Engineering an antibody Fv against PqqD

A helical glutamate stood out on coenzyme PQQ synthesis protein D (PqqD) from Bacillota, where the starting antibody Fv surrounded it with charged and polar groups. All structures and binding outcomes described here were computed, not measured.

Target: MKIKEGLILRNIAGSTVVVSTGEASLDFYGMIKLNQTGKVVWEGIDKGLSEKEIVLKLLDEYDVEKDIIESDVHNMINQMYEAGFLVDE

Starting Fv: VH: EVQLVESGGGLVQPGGSLRLSCAASGFILTFFGIHWVRQAPGKGLEWVARIRTYAGDTRYADSVKGRFTISADTSKNTAYLQMNSLRAEDTAVYYCARGVRFGGRPGDFLKYWGQGTLVTVSS VL: DIQMTQSPSSLSASVGDRVTITCRASQDLYLRDDNYLAWYQQKPGKAPKLLIYWASSLQSGVPSRFSGSGSGTDFTLTISSLQPEDFATYYCQQTLSGTWTFGQGTKVEIK

Co-folded model of the target and the binder:
């Protein structure tokens, strides 16, 4: 899985937003706000981390049960695929 | 899991107003386009409106422009259809639906649908 | 707006038959590498169900007897061996831009 080419994160007024460049701007001409889970998942994928490695990173930052973090990461990845933020390869 | 639940349908007189709600769960509303699609009794599907809250972008069918307003409240994860100046031909089951962008490519394909809410416009 | 015309408006067929439904767009739906057309199935009293996206891609969980073909302005939904649960109305929809218009529907009745 990888971030769709042309989508980038920007920090605007304390919020992390997805913005588009190049051909991606044909479909993403706005600012999509990410929550903290979305930010961590996005940044991890952009660095080449697996779903499992992203889960471990969040477990290290938060005192939350593993099953909850695994579900939240999995659901975020699925949403990112269906929103067009993630592609295979 | 993804769910969409419409509410607010009912009986209204011609010229009246009604507000439909589409309560979303299992996904972040601002990631997706939300559509309203209606179906008059015994008739086919008619696309009505779409909102993409992240773009501040709304679109309407010609048959409803100037009378209907699509909006969303992201804090409630809910989309709305405000229907004004209602006519008998607006009588339909109203569905909300969420789009999917398969393979990260353009195109908003309506994979997820609510159960619908009936709006009847009659004297 | 892009008008979508389905043919036939209705048909009757027997279990096991090959069924073909056509959809014609008033404008070319091909842009870059994709055809912006979807097919939906709707059973009485139920919301529509997405069958096919990008004219020929089968949605997850849809039986392989369903297939989509065509490009540009002319598209076809095929059911290779009609089953009793396939009694439904079928809609095409353009998804290129503008108003996401549907075809008028094709009702499939089992003889």
């Amino acid at each position: 899985m990888k971030i769709k080419e042309g989508l980038i994160l920007r920090n605007i007024a304390g919020s992390t937003v997805v913005v588009s460049t190049g051909e991606a701007s044909l479909d993403f001409y706005g600012m999509i706000k990410l929550n903290q889970t979305g930010k961590v998942v996005w940044e991890g994928i952009d660095k080449g981390l697996s779903e499992k490695e992203i889960v471990l990173k969040l477990l290290d930052e938060y005192d939350v049960e593993k099953d909850i973090i695994e579900s939240d990461v999995h659901n975020m990845i699925n949403q990112m695929y269906e929103a067009g933020f993630l592609v295979d390869e | 899991e993804v769910q969409l639940v419409e509410s607010g349908g009912g009986l209204v007189q011609p010229g009246g107003s009604l507000r439909l709600s589409c309560a979303a769960s299992g996904f972040i509303l601002t990631f997706f386009g939300i559509h309203w699609v209606r179906q008059a009794p015994g008739k086919g599907l008619e696309w009505v409106a779409r909102i993409r809250t992240y773009a501040g972008d709304t679109r309407y069918a010609d048959s409803v422009k100037g009378r209907f307003t699509i909006s969303a409240d992201t804090s409630k994860n809910t989309a709305y259809l405000q229907m004004n100046s209602l006519r008998a031909e607006d009588t339909a089951v109203y569905y909300c639906a969420r789009g999917v962008r398969f393979g990260g490519r353009p195109g908003d394909f309506l994979k997820y649908w609510g159960q619908g809410t009936l709006v009847t416009v009659s004297s | 707006d892009i008008q979508m015309t389905q043919s036939p408006s209705s048909l009757s067929a027997s279990v096991g038959d090959r069924v073909t439904i056509t959809c014609r767009a008033s404008q070319d739906l091909y842009l870059r590498d994709d055809n912006y057309l979807a097919w939906y199935q709707q059973k009485p009293g139920k919301a529509p169900k997405l069958l096919i996206y990008w004219a020929s891609s089968l949605q997850s969980g849809v039986p392989s007897r369903f297939s989509g073909s065509g490009s540009g302005t002319d598209f076809t939904l095929t059911i290779s061996s009609l089953q009793p649960e396939d009694f439904a109305t079928y809609y095409c929809q353009q998804t290129l831009s503008g108003t996401w218009t549907f075809g008028q529907g094709t009702k499939v009745e089992i003889k």

Binder residues are marked HC (heavy chain) or LC (light chain) and numbered sequentially along each chain; unmarked residues belong to PqqD. The glutamate, E82, formed salt bridges with HC R98 and HC K111. Nearby, HC F31 occupied a largely hydrophobic patch, while CDR-H2 met the loop bearing Y29.

When HC F31→W/HC R52→D entered the binder in round 1, predicted affinity rose. The CDR-H1 tryptophan kept the phenylalanine's contacts with I32, L34, M76, Q79, A83 and F85, reached M80, and hydrogen-bonded to the K33 backbone. The aspartate gave up the arginine's contacts with D27 and Y29. A larger ring with a hydrogen-bond donor plausibly suited the patch, although neither mutation was tested alone. This variant became the baseline.

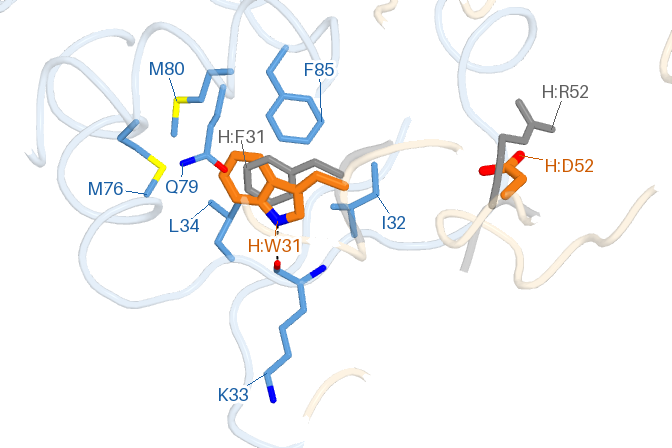
HC F31→W/HC R52→D is shown with old side chains in gray, new ones in orange, and target residues, including I32, K33 and M80, in blue. The close-ups each come from a single predicted structure, whose polar contacts are dashed; the text goes by what most predictions agree on, which may be fewer bonds.

In round 2, LC Y36→L/LC W100→Q was judged about equivalent to the baseline in predicted binding. Neither position touched PqqD consistently before or after, which may explain the tolerance. The mutations were not kept.

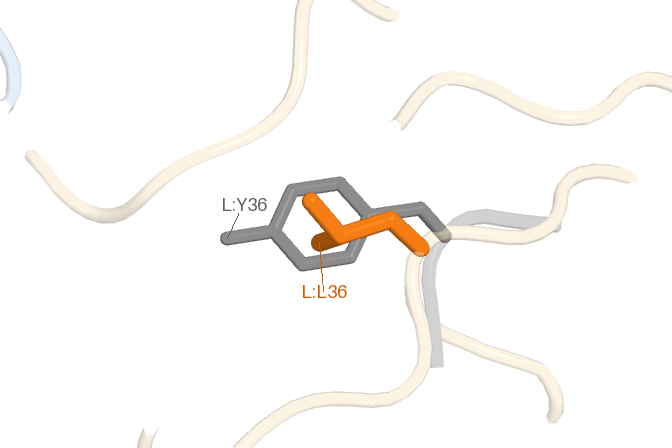
LC Y36→L is shown, with no target residue near enough to draw.

For round 3's HC F32→Y/HC Y54→F, the modelled interface bound far worse. HC F32 had rested against Q79, E82 and A83, and HC Y54 against F28 and I32. One ring gained a hydroxyl and the other lost one, but the variant could not be placed reliably, leaving the cause unresolved.

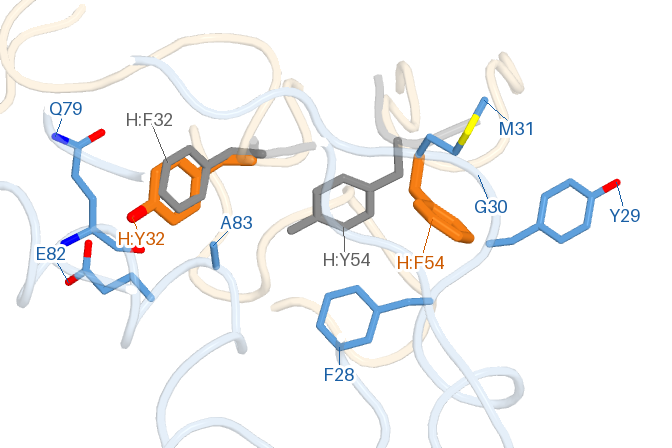
HC F32→Y/HC Y54→F is overlaid on the earlier pose near F28, Y29, Q79 and E82.

Round 4's LC L31→Y/LC D34→L, modelled with the target, appeared a far weaker binder. Neither original CDR-L1 residue had a steady target contact, and no dependable pose emerged, so the contacts did not explain the loss.

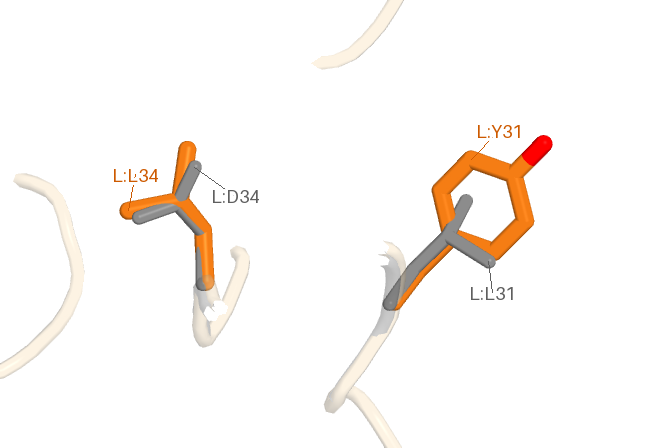
LC L31→Y/LC D34→L is overlaid on the earlier pose, with no target residue within drawing range.

With HC Y54→W/LC L31→Y/LC Q59→L in round 5, predicted affinity increased. Where tyrosine had touched F28 and I32, tryptophan lay against Y29 and I32 and hydrogen-bonded to the Y29 backbone. HC D52 also gained packing and a hydrogen bond with Y29. A closer fit around this loop was the likeliest explanation, since neither LC position engaged PqqD. All three mutations joined the baseline, suggesting that LC L31→Y alone had not caused the preceding loss.

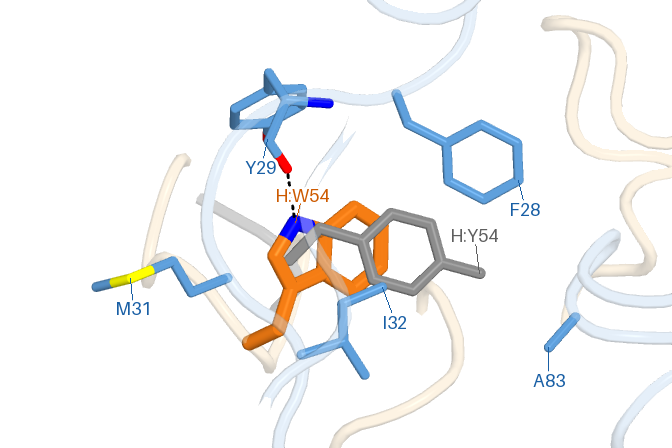
HC Y54→W is shown beside F28, Y29, M31 and I32.

Round 6 compared HC R101→Y/HC R105→A with this baseline, and computed binding was much worse. In CDR-H3, HC R101 had spanned the site, touching F28 and A83 and hydrogen-bonding to the backbones of D27 and E82. HC R105 had only grazed D27. Removing positive charge near that aspartate may have hurt, but no trustworthy pose was available to confirm it.

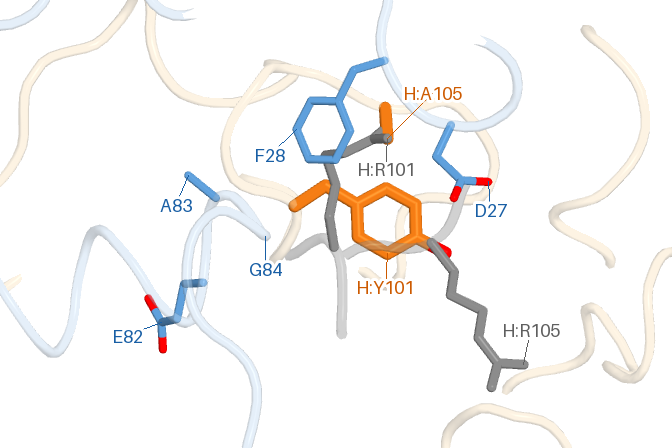
HC R101→Y/HC R105→A is superimposed on the earlier pose near D27, F28, E82 and A83.

For HC W54→Y/HC G103→D in round 7, the interface was predicted to bind far more weakly, and its geometry was uncertain. The variant removed the indole that had engaged Y29 and added a charged side chain where glycine had skimmed K4 and V87. Either change could have contributed.

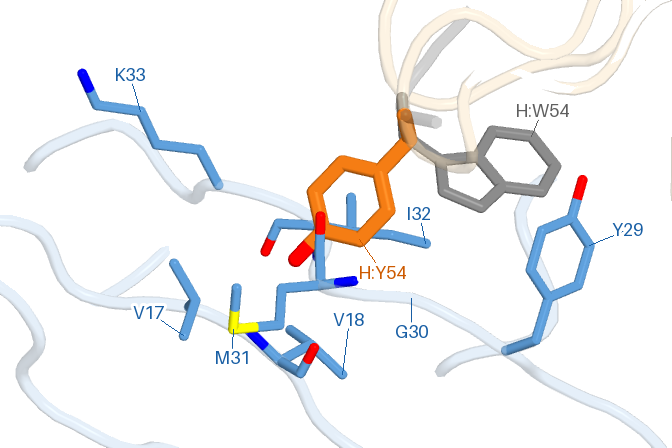
HC W54→Y is laid onto the earlier pose beside Y29, M31 and I32.

Round 8's HC G26→H/HC I28→G/LC R32→K seemed a much weaker binder in the model. Position HC 26 still only brushed Q79, while HC 28 lost its backbone hydrogen bond to that residue, perhaps because glycine loosened the loop. LC R32, which in the baseline lay against L26 and formed a salt bridge with D27, gave way to a lysine that held neither contact despite its like charge.

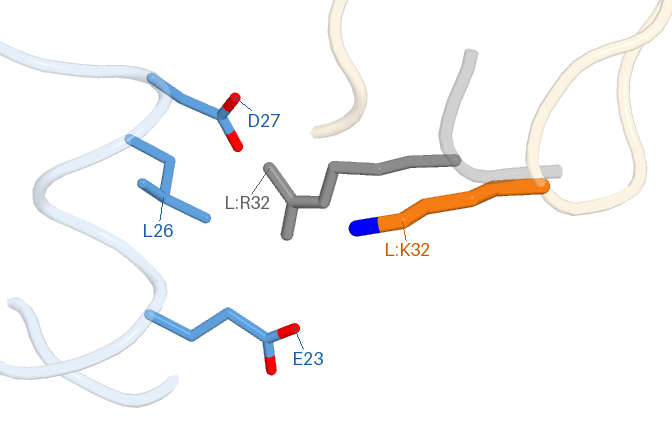
LC R32→K is shown with E23, L26 and D27.

When round 9 introduced the reversions HC D52→R/HC W54→Y, predicted affinity fell sharply. Arginine still engaged Y29, but tyrosine traded the tryptophan's Y29 contacts for a backbone hydrogen bond with M31, and HC R101 lost contact with A83. Because HC W31 remained, the result suggested that the CDR-H2 pair mattered in its own right.

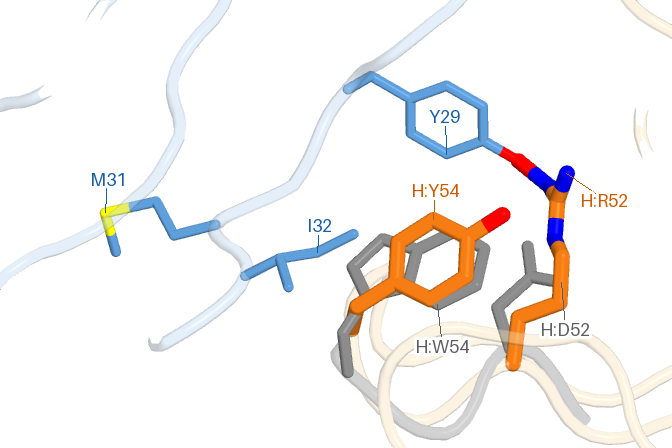
HC D52→R/HC W54→Y is shown with Y29, M31 and I32.

In round 10, HC P106→M/LC G98→D was judged better than the baseline in predicted binding. Methionine preserved the proline's packing against D27 and added a backbone hydrogen bond to it, plausibly through the amide hydrogen that proline lacks. HC D57 also gained a hydrogen bond to Y29. Position LC 98 made no steady contact either way, though an indirect contribution remained possible. Both mutations were carried forward.

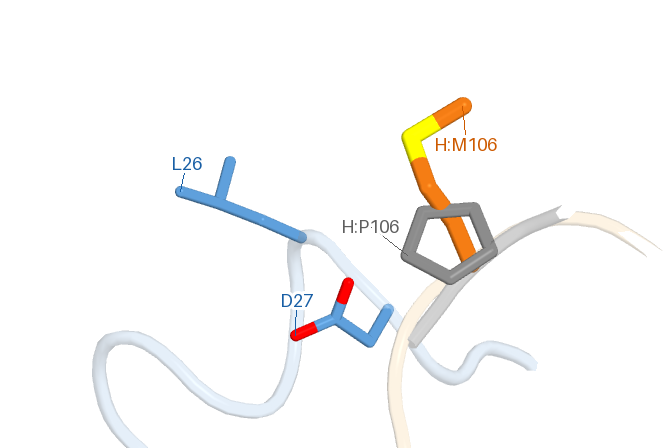
HC P106→M is shown beside L26 and D27.

For round 11's HC F27→R/HC A55→K, modelled binding was far poorer. The phenylalanine had leaned on Q79 and the alanine on Y29. Long, charged side chains may have suited these packing sites badly, although the complex was too uncertain to show how.

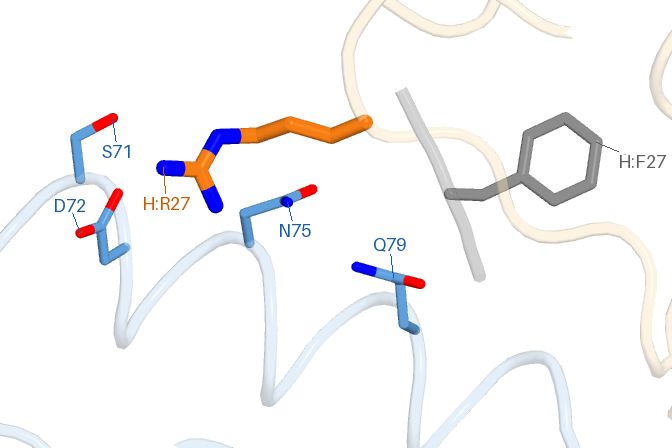
HC F27→R is overlaid on the earlier pose near D72, N75 and Q79.

Round 12's HC I28→V/HC F32→V/HC Y112→R appeared a far weaker binder when modelled. HC V28 retained the backbone bond to Q79 but no longer reached M76. HC V32 lost the ring's contacts with Q79, E82 and A83, and HC R112 lost the tyrosine's hold on E82. HC W31 also slipped from Q79 and HC D52 from Y29, suggesting that thinner packing along the helix unsettled the wider interface.

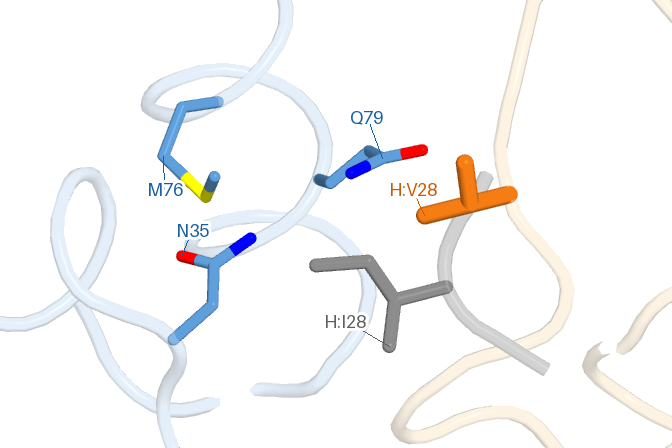
HC I28→V is shown with N35, M76 and Q79.

With HC D57→H/HC G103→A/HC Y112→R in round 13, predicted affinity held roughly level. Histidine kept a hydrogen bond to Y29 without the aspartate's packing, and alanine, like glycine, only grazed V87. This time HC R112 replaced the tyrosine's contacts with a salt bridge to E82, making the valines the likelier source of the previous loss. The baseline was unchanged.

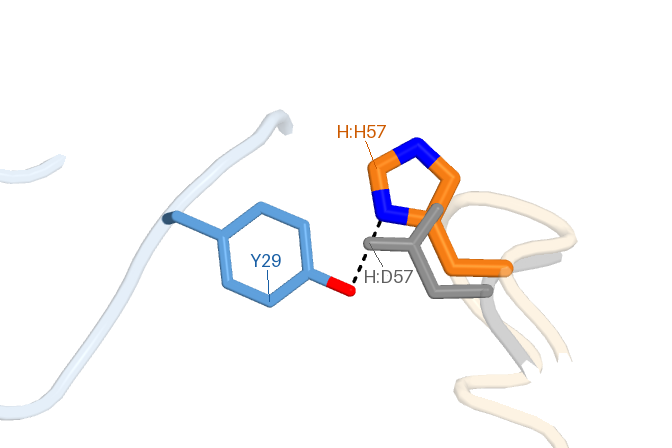
HC D57→H is shown beside Y29.

Round 14 set HC F27→N/HC G103→F against the baseline, and computed binding was far worse. The ring that had rested on Q79 was removed, while a bulky one replaced the glycine near V87. Lost packing or crowding could have been responsible, but no reliable pose distinguished them.

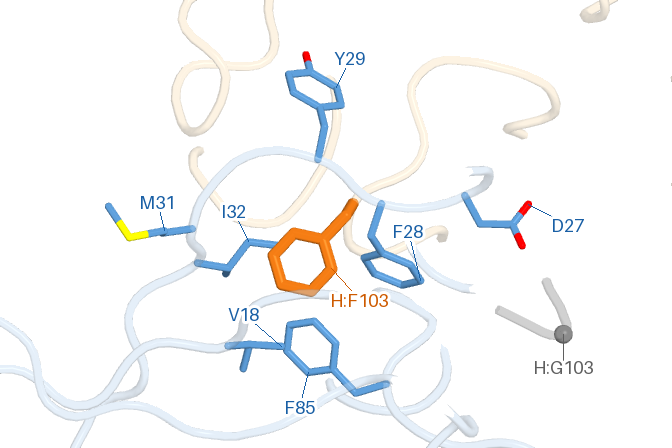
HC G103→F is superimposed on the earlier pose near D27, F28, I32 and F85.

For HC R101→Y/LC R32→W in round 15, the interface was predicted to bind much more weakly and had no well-defined arrangement. Both arginines had engaged D27, one by a hydrogen bond to its backbone and the other by a salt bridge. Neutral aromatics were probably poor substitutes beside this acidic residue.

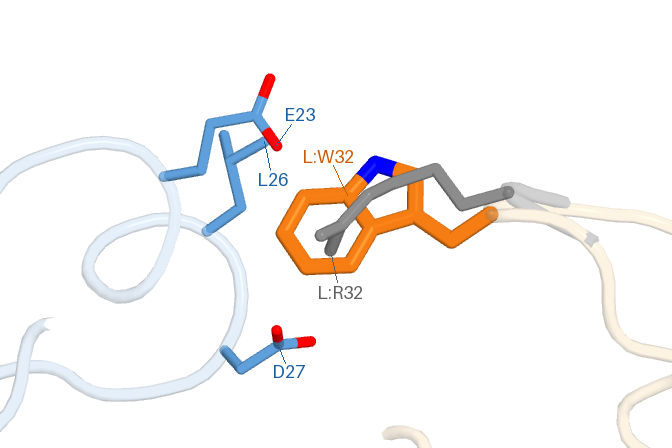
LC R32→W is laid onto the earlier pose near E23, L26 and D27.

Round 16's HC F32→L/LC R32→Y seemed a far weaker binder in the model, which could not place it with confidence. The mutations removed the ring lying against Q79, E82 and A83 and the charge paired with D27. Either loss might have accounted for the decline.

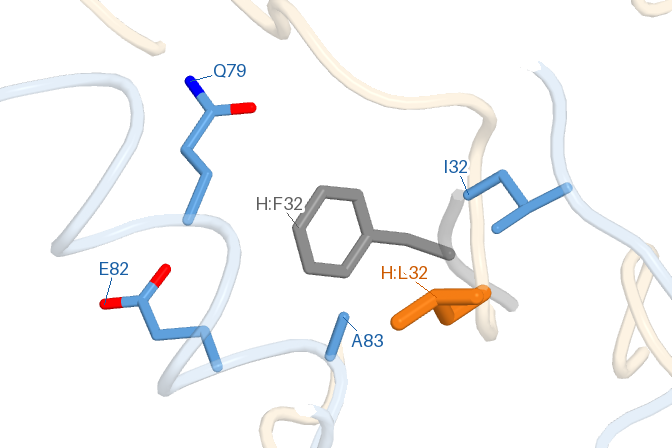
HC F32→L is shown with I32, Q79, E82 and A83.

The best design overall came from round 10 and was predicted to bind far better than the start, with a confidently modelled interface. It carried HC F31→W/HC R52→D/HC Y54→W/HC P106→M and LC L31→Y/LC Q59→L/LC G98→D.

Final Fv: VH: EVQLVESGGGLVQPGGSLRLSCAASGFILTWFGIHWVRQAPGKGLEWVARIDTWAGDTRYADSVKGRFTISADTSKNTAYLQMNSLRAEDTAVYYCARGVRFGGRMGDFLKYWGQGTLVTVSS VL: DIQMTQSPSSLSASVGDRVTITCRASQDLYYRDDNYLAWYQQKPGKAPKLLIYWASSLLSGVPSRFSGSGSGTDFTLTISSLQPEDFATYYCQQTLSDTWTFGQGTKVEIK

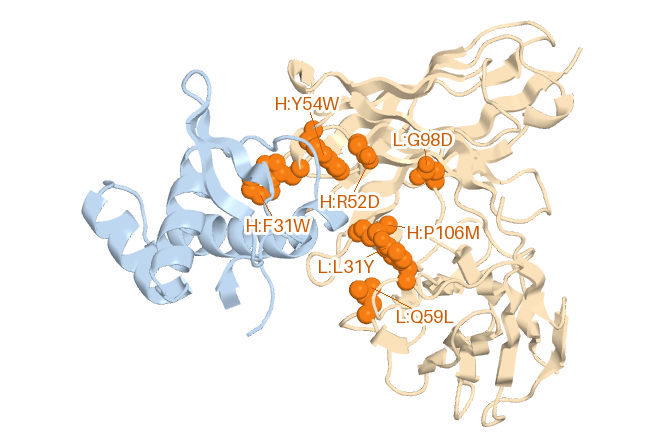
The final complex is shown with PqqD in pale blue, the binder in pale orange, and side chains differing from the start as orange spheres.

The predictions favored tryptophan at HC 31 for the hydrophobic patch, supported along the helix by phenylalanines at HC 27 and HC 32 and isoleucine at HC 28. Around Y29, they favored HC W54 with HC D52 and the small HC A55. Near D27, they preferred arginines at HC 101 and LC 32 and methionine, with its free backbone amide, at HC 106. E82 kept HC R98 and HC K111 as partners and accepted tyrosine or arginine at HC 112. Since mutations always came in groups, these individual preferences remain inferences. On that evidence, the changes to avoid were shrinking the CDR-H1 packing residues, reverting the CDR-H2 pair, replacing the arginines facing D27, and putting bulk or negative charge at HC 103.